Q: The target is an RNA 2',3'-cyclic phosphodiesterase from Janthinobacterium, and the binder is a 116-residue nanobody, numbered sequentially along its chain.

Target: MSPDTHCPRLFYALWPDAATRAALAAWQARLQGKPVRVDKLHLTLAFLGQRPASDLPALLAILAQLPARPMPLLFDHASHFTQLALAWAALAQPSPALLDLRAACMRSLAQQGLAPRFEHDRFTPHVTLARQAPPPASQDFAPIAWQADELVLVESLKSSGDYRIVASRKLT

Starting nanobody: EVQLQASGGGLVQAGGSLRLSCAASRSIEDFYGSGWYRQAPGKQRELVASILSDGRTLYPDSVKGRFAISRDNAENTVYLQMNSLKPEDTAVYYCNTVTYSLHHFWGQGTQVTVSS

Here is the predicted structure of the unmutated complex.
Amino acid sequence: MSPDTHCPRLFYALWPDAATRAALAAWQARLQGKPVRVDKLHLTLAFLGQRPASDLPALLAILAQLPARPMPLLFDHASHFTQLALAWAALAQPSPALLDLRAACMRSLAQQGLAPRFEHDRFTPHVTLARQAPPPASQDFAPIAWQADELVLVESLKSSGDYRIVASRKLT
Amino acid sequence: EVQLQASGGGLVQAGGSLRLSCAASRSIEDFYGSGWYRQAPGKQRELVASILSDGRTLYPDSVKGRFAISRDNAENTVYLQMNSLKPEDTAVYYCNTVTYSLHHFWGQGTQVTVSS
């Protein structure tokens, strides 16, 4: 935790292992635009925005207590979001385990009075691959099978653009 | 829940200007981006301007140089300045915000009609 950050900008995420990061980087090489740094690749579970540091104990307790187990995620195509100029890795099919984890996360946040008010029922699982990107030129991507097993609370450091892992929980 | 109120539409002659406003009920700094779309009869809704949380803006070629998006974070308002209007700009204009989960919140539309 950074003692100098009055209102850290936070999110929960599933954090890829090294093999999954390498596979995502291979997809990035086939895209145009500005690639996301490999060490910042992630699947956001819940964006929390800027929070007073006094929220951290509750956020850490939620991380520790979410009913989560390792889950398989399969990415088989790249999608594009025109308004944001983003290319992102998309799941082949909905993941019920991931949707359940997201729902549990949002319920736990709401019970603590911490829910983001704009995170209603809208959740599109994705890993952002490139910014300032046109639509992908092709879909010739080797599918990525990721056994997701690391859940994190992350601080987004506005000044450096870096991410700082505030806490990590290995799923078993 | 976020509420968005778009205003400023109307009838204008070709070559004229209009300024659209979109007032949000919540801080627009909480969103990944805000934007304006338009939909002409029989067509799909299309993006005409985007402003991201870091201030970057995006425009399709059809409006680049003529439209300008801006925001006022203190007033939670996003603006679209439309200059050099053409009859093909006639449409219902919608503002939106986009969350970090890649979902839109939409305002009600405002009609812009450009006569020749």
């Amino acid at each position: 935790m950074s003692p100098d950050t009055h209102c850290p900008r936070l999110f929960y995420a599933l954090w890829p292992d090294a093999a999954t990061r390498a596979a995502l980087a291979a997809w990035q090489a086939r895209l145009q635009g500005k690639p996301v740094r490999v060490d910042k690749l992630h699947l956001t579970l819940a964006f929390l925005g800027q929070r007073p540091a006094s929220d951290l104990p509750a956020l850490l307790a939620i991380l520790a207590q979410l009913p989560a187990r390792p889950m398989p995620l399969l990415f088989d195509h790249a999608s594009h979001f025109t308004q944001l100029a983003l290319a992102w890795a998309a799941l082949a099919q909905p993941s019920p385990a991931l949707l359940d984890l997201r729902a549990a996360c949002m319920r736990s946040l709401a019970q603590q009075g911490l829910a983001p008010r704009f995170e209603h029922d809208r959740f599109t699982p994705h890993v952002t691959l490139a910014r300032q990107a046109p639509p992908p030129a092709s879909q010739d991507f080797a599918p990525i099978a990721w056994q997701a097993d690391e859940l994190v609370l992350v601080e987004s450091l506005k000044s450096s653009g870096d991410y700082r892992i505030v806490a990590s929980r290995k799923l078993t | 829940e976020v509420q968005l109120q778009a205003s400023g539409g109307g009838l204008v002659q070709a070559g004229g200007s209009l300024r659209l406003s979109c007032a949000a009920s919540r801080s627009i700094e909480d969103f990944y981006g805000s934007g304006w779309y338009r939909q002409a009869p029989g067509k799909q809704r299309e993006l005409v301007a985007s402003i991201l949380s870091d201030g970057r803006t995006l425009y399709p070629d059809s409006v680049k140089g003529r439209f300008a998006i801006s925001r006022d974070n203190a007033e939670n308002t996003v603006y679209l300045q439309m200059n050099s209007l053409k009859p093909e700009d006639t449409a219902v204009y919608y503002c939106n915000t986009v969350t970090y989960s890649l979902h839109h919140f939409w305002g009600q539309g405002t009609q812009v009609t450009v006569s020749s």

What is the site like?

A: Every structure and outcome here is a computed prediction, with no laboratory measurement behind it. The site has a hydrophobic patch formed by target Phe81, Leu84, Leu86 and Trp88. Beside it, target Gln83 hydrogen-bonds with binder Tyr37, Ser50 and Asn96. The nanobody's CDR1 and CDR3 also reach a target loop running from Arg117 to His126.

Q: What does G33L in CDR1 do?

A: It comes out far behind the starting design in the prediction. Binder Gly33 only grazes target Gln83 and Leu84, and with leucine the nanobody cannot be placed reliably. There is probably no room for a bulky side chain, so glycine stays.

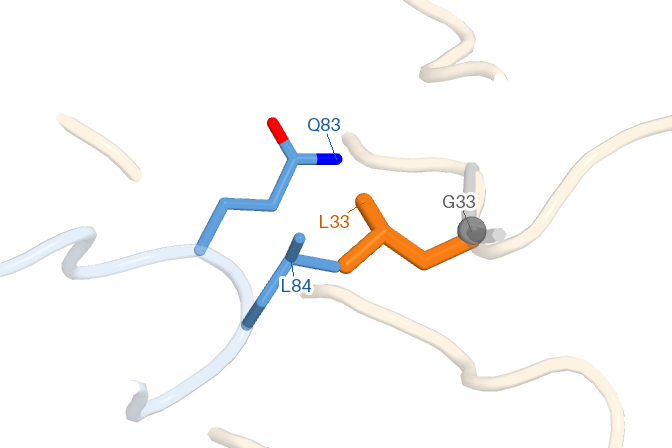
G33L laid onto the earlier pose, with the old residue in gray, the new one in orange, and target Gln83 and Leu84 in blue. Throughout, dashed lines are the polar contacts of just the one model drawn; the text counts only contacts that most of the models share.

Q: And L102Y, in CDR3?

A: That is computed to be unfavorable and is dropped. Binder Leu102 nestles against target Phe81, Trp88 and His126. Tyrosine reaches target Leu84 and Leu86 and hydrogen-bonds to His126, but leaves Trp88. Binder Tyr100 also loses its hydrogen bond to target Arg9, and binder His103 its contact with target Arg122, suggesting that the larger ring displaces its neighbors.

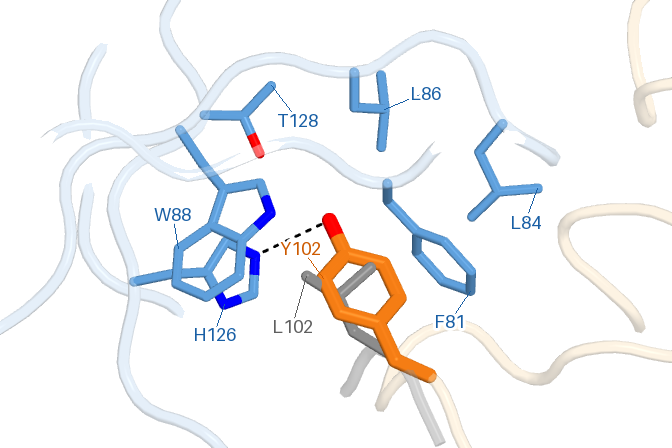
L102Y among target Phe81, Leu84, Leu86, Trp88, His126 and Thr128.

Q: How does Y32Q fare in CDR1?

A: It is predicted to stabilize the complex, and this variant becomes the working design. The tyrosine lies against target Leu84 and Leu86 and hydrogen-bonds to Arg131, whereas glutamine keeps only the Leu84 contact. The contacts do not explain the gain.

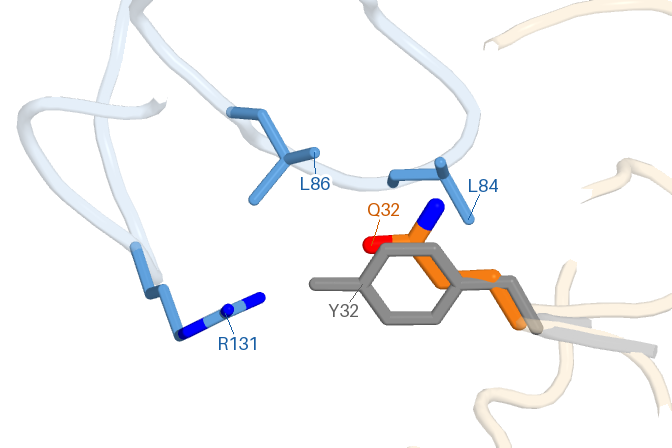
Y32Q beside target Leu84, Leu86 and Arg131.

Q: What about N96K and F105W together in CDR3?

A: The pair is computed to be strongly unfavorable, and neither is kept. Binder Asn96 hydrogen-bonds to target Gln83, while lysine merely brushes Gln83 and Phe81. At binder position 105, either ring rests on target His120. The lost bond is a plausible cause, although the changes are not separated and contacts with target Thr82 and Arg102 also disappear.

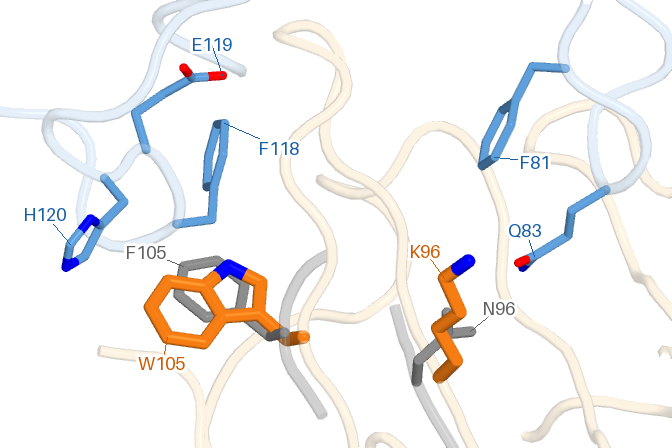
N96K and F105W with target Phe81, Gln83, Phe118, Glu119 and His120.

Q: What happens with T99S, also in CDR3?

A: It comes out about level in the prediction, so threonine stays. Binder Thr99 skims target Phe118 and Glu119, and serine skims only Phe118. The methyl group seems to matter little here, even though binder Ser101 loses its hydrogen bond to target Arg102.

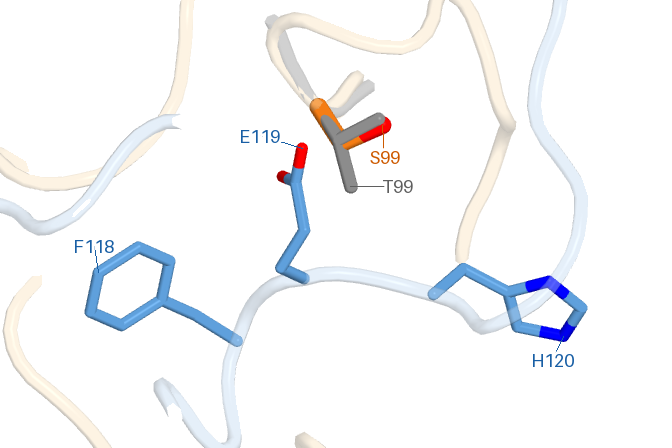
T99S near target Phe118, Glu119 and His120.

Q: How does L102I compare?

A: It falls behind the working design in the prediction. Of leucine's target partners Phe81, Trp88 and His126, isoleucine retains only Trp88, and the bond from binder Ser101 to target Arg102 goes too. Branching closer to the backbone probably fits this aromatic pocket less well, despite similar hydrophobicity. Leucine remains.

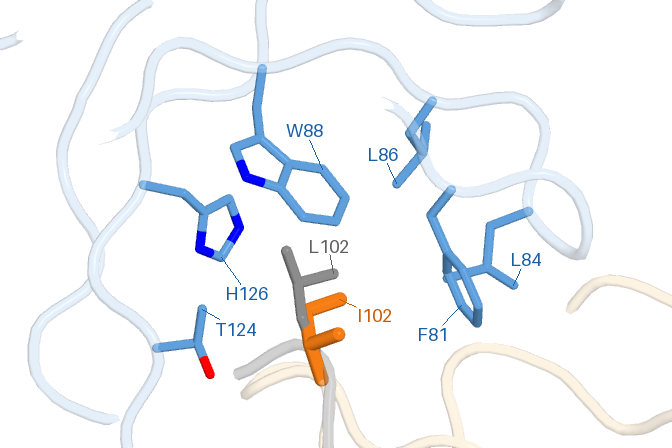
L102I among target Phe81, Leu84, Leu86, Trp88, Thr124 and His126.

Q: This round pairs L52G with L58I in CDR2. What is the result?

A: The computed effect is roughly neutral, and neither is adopted. Glycine gives up most of binder Leu52's contact with target Leu84, while isoleucine at binder position 58 settles against Leu84, which the old leucine hardly reaches. One contact may compensate for the other. Binder Leu47 also parts from target Thr82.

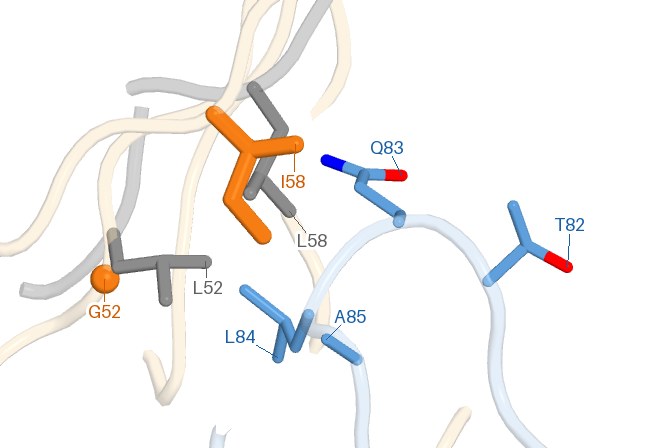
L52G and L58I beside target Thr82, Gln83, Leu84 and Ala85.

Q: And S101Y with H103L in CDR3?

A: Together they are predicted to destabilize the complex greatly, so both are dropped. Binder Ser101 hydrogen-bonds to target Arg102 and Glu119 and touches Phe123. Tyrosine keeps these and adds target Ala46, Phe47 and Thr124 as partners. Binder His103, however, lies against target Arg122 and Phe123 and hydrogen-bonds to Thr124 and the Phe123 backbone, while leucine retains only Arg122. Losing histidine's polar anchoring may outweigh the additions, or the tyrosine may itself strain the loop.

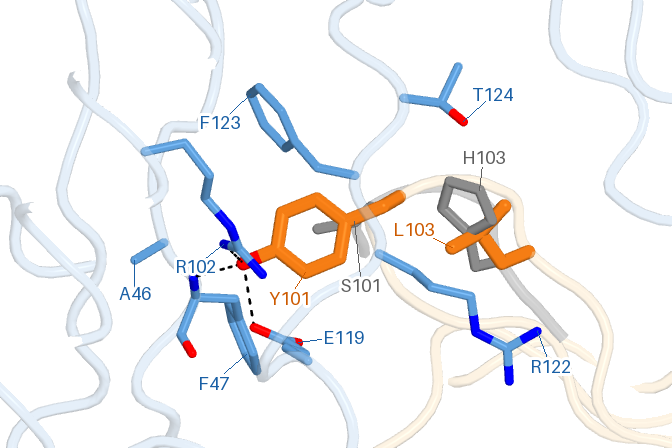
S101Y and H103L with target Ala46, Phe47, Arg102, Glu119, Arg122, Phe123 and Thr124.

Q: What does R56F do in CDR2?

A: It comes out ahead in the prediction and joins Y32Q in the working design. Both side chains lean on target Gln132, and binder Leu102 gains contact with target Thr124. A flat, neutral ring may suit the glutamine's amide better than a flexible, charged chain does.

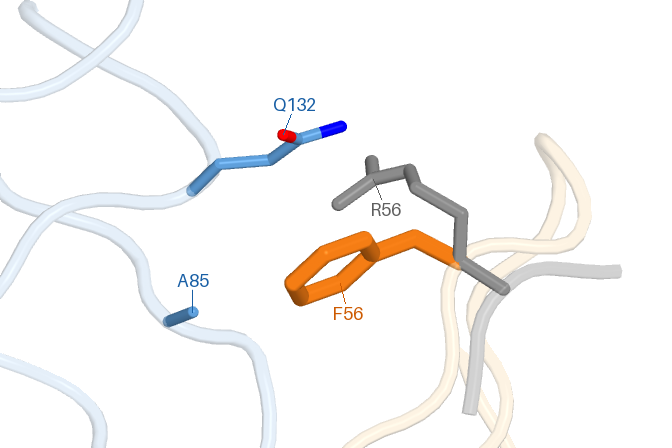
R56F near target Ala85 and Gln132.

Q: And L58K nearby?

A: That change is computed to be unfavorable and is not kept. Binder Leu58 sits at the fringe of target Thr82, Gln83 and Ala85, and lysine makes a hydrogen bond to the Thr82 backbone. That bond may not repay the cost of taking a charged group partly out of water.

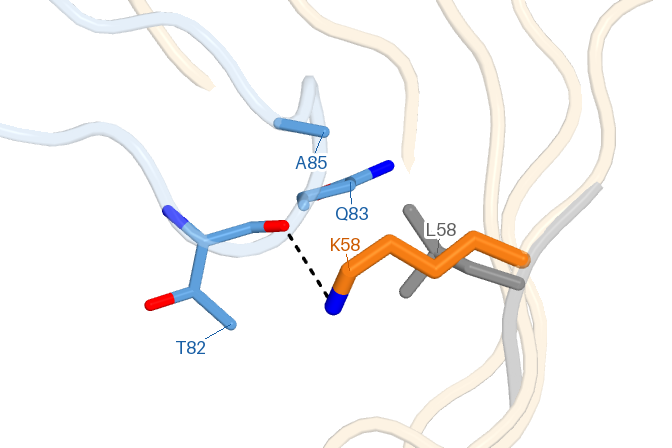
L58K beside target Thr82, Gln83 and Ala85.

Q: What comes of combining F56Q and L102Q?

A: The prediction puts this variant far behind, leaving the working design as it is. At binder position 56, glutamine still touches target Gln132 and adds a hydrogen bond. At binder position 102, it keeps target Phe81 and His126 but loses Trp88 and Thr124. Among other shifts, binder Ser101 loses its backbone bond with target Thr124. A polar amide in the aromatic pocket is a likely liability, but neither change is tested alone.

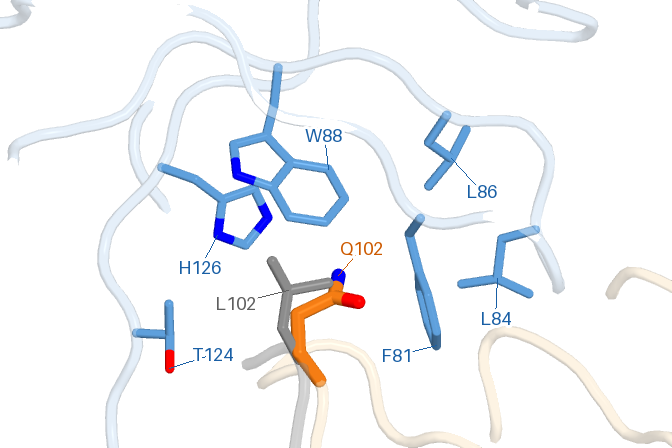
L102Q among target Phe81, Leu84, Leu86, Trp88, Thr124 and His126.

Q: How about R26W in CDR1 with Y100L in CDR3?

A: They are predicted to destabilize the complex sharply, and neither carries forward. Binder Arg26 lies against target Arg117, and tryptophan keeps that contact without the like charge, adding Phe118. Leucine preserves binder Tyr100's contact with target Phe47 but cannot make its hydrogen bond to Arg9. Binder Ser101 and Leu102 also lose contacts with target Thr124, so the cost may lie in CDR3, though the pairing leaves that open.

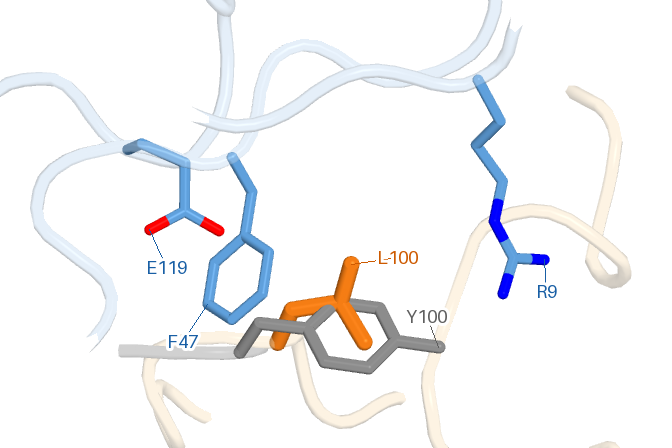
Y100L with target Arg9, Phe47 and Glu119.

Q: What is the effect of F31V in CDR1?

A: It is computed to make little difference, and phenylalanine stays. Either side chain meets target Phe118, which loses contact with binder Asp30 and gains it with binder Thr99. An aromatic ring does not appear essential in this setting.

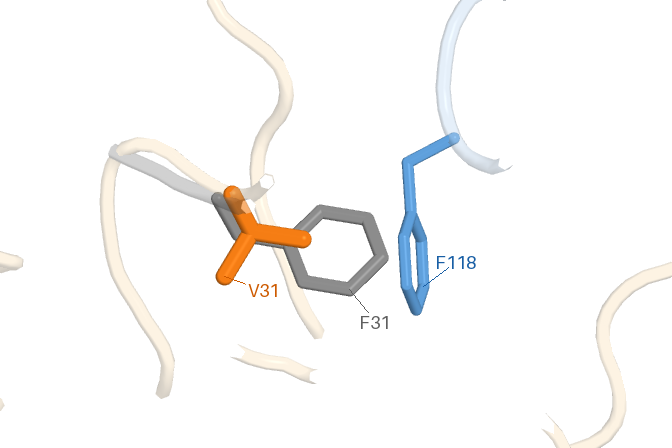
F31V next to target Phe118.

Q: This round brings S34M in CDR1 and Y100H in CDR3. How do they fare?

A: The pair is computed to be favorable, and both enter the working design. Binder residue 34 only grazes target Gln83, whether serine or methionine. Histidine keeps the tyrosine's contact with target Phe47 and loses the Arg9 bond, while its backbone now bonds to target Glu119. Binder Thr99 also meets Glu119, and binder Ser101 gains hydrogen bonds to Glu119 and the target's Arg122 backbone. Closer seating of CDR3 could explain the gain, but neither change can be credited alone.

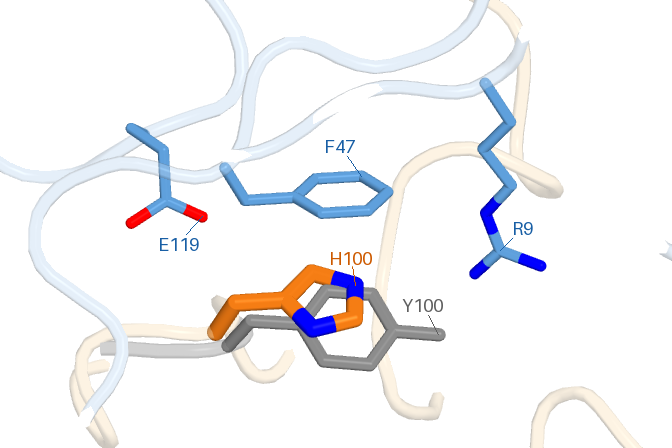
Y100H with target Arg9, Phe47 and Glu119.

Q: And F31I on that background?

A: It comes out behind in the prediction and is set aside. Isoleucine still touches target Phe118, but the surroundings shift. Binder Val2 and Thr97 meet Phe118, binder Asp30 leaves it for the target's Gln50 backbone, and target Glu119 loses binder Phe105 and its bond to the binder's Ser101 backbone. Since the similarly branched valine is tolerated in the earlier design, disturbance around Glu119 seems a better explanation than loss of the ring itself.

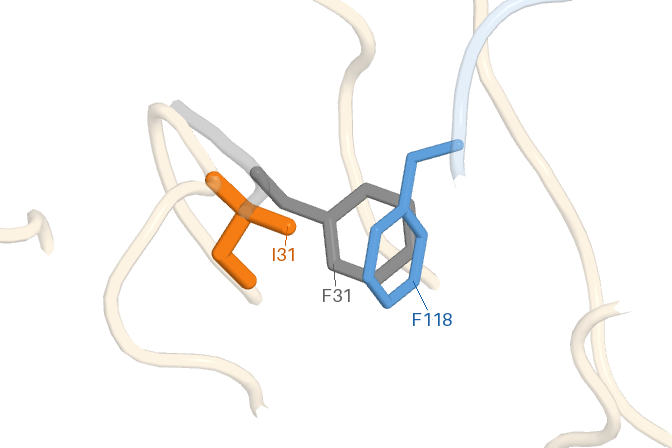
F31I next to target Phe118.

Q: What about F31L together with T99M?

A: That combination is computed to be highly unfavorable and is discarded. Leucine largely withdraws from target Phe118, while methionine trades threonine's contact with target Glu119 for Phe118 and His120. Binder Ser101 loses a hydrogen bond to Glu119, and both it and binder His103 part from target Phe123. CDR3 seems to be unseated, and either change could contribute.

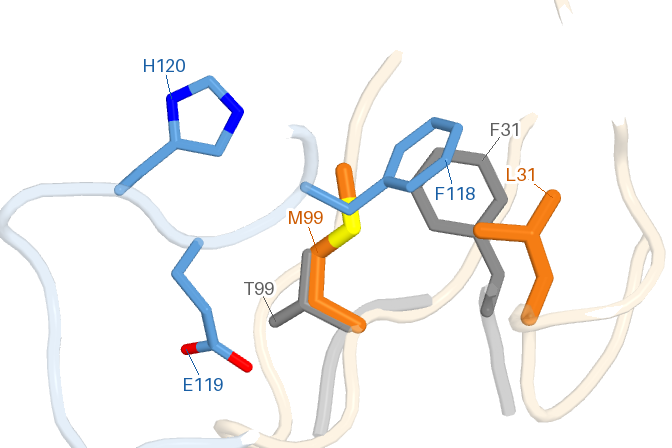
F31L and T99M near target Phe118, Glu119 and His120.

Q: How does H100V turn out?

A: It is predicted to destabilize the complex severely, so histidine stays. Valine keeps contact with target Phe47 and adds Thr44, but the backbone bond to Glu119 disappears. So do the contacts that binder Thr99 and Ser101 gain in the S34M and Y100H round. Valine's branching may disfavor the backbone shape that this network needs.

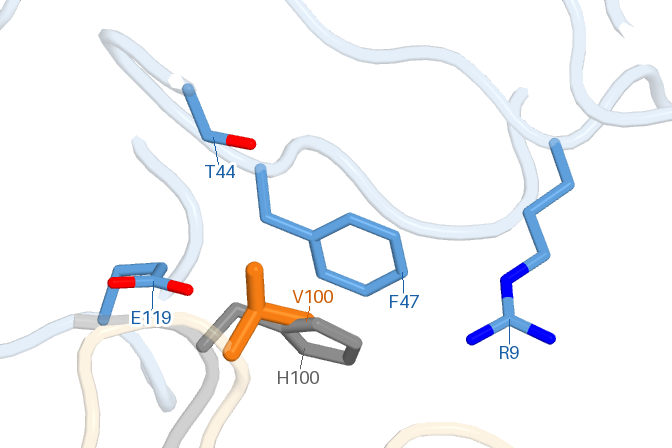
H100V with target Arg9, Thr44, Phe47 and Glu119.

Q: Which design is best overall?

A: The one carrying Y32Q, S34M, R56F and Y100H. It comes out far ahead of the start in the prediction, with a confidently modelled interface.

Final nanobody: EVQLQASGGGLVQAGGSLRLSCAASRSIEDFQGMGWYRQAPGKQRELVASILSDGFTLYPDSVKGRFAISRDNAENTVYLQMNSLKPEDTAVYYCNTVTHSLHHFWGQGTQVTVSS

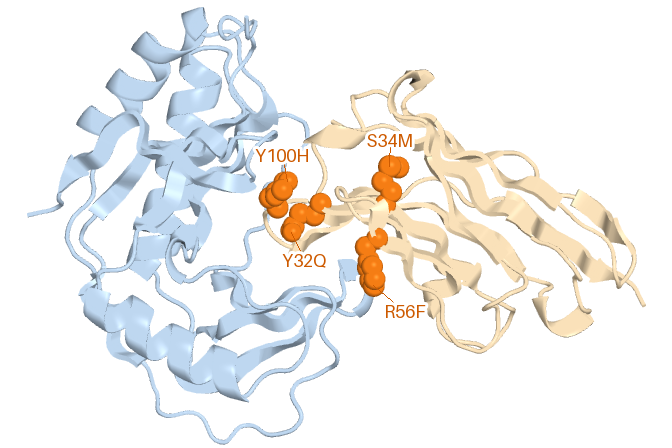
The whole final complex, with the target in pale blue, the binder in pale orange and the side chains that differ from the start as orange spheres.

Q: What does this target want from a binder?

A: The predictions favor a CDR3 that combines hydrophobic fit with hydrogen bonding. Leucine at binder position 102 suits the pocket of target Phe81, Trp88 and His126 better than tyrosine or isoleucine. Binder His100, Ser101 and His103 bond along the target loop from Glu119 to Thr124, and the polar groups of binder Tyr37, Ser50, Asn96 and His104 surround target Gln83. Elsewhere on the binder, the predictions favor glycine at 33, glutamine at 32 against target Leu84, and phenylalanine at 56 against target Gln132, with Phe31 retained beside target Phe118.

On the binder they disfavor bulk at 33, lysine at 58, isoleucine at 31 and valine at 100, along with combinations that remove the hydrogen bonds of Asn96 or His103 or make position 102 polar. Added contacts tend not to help in these predictions when the existing CDR3 network is given up for them.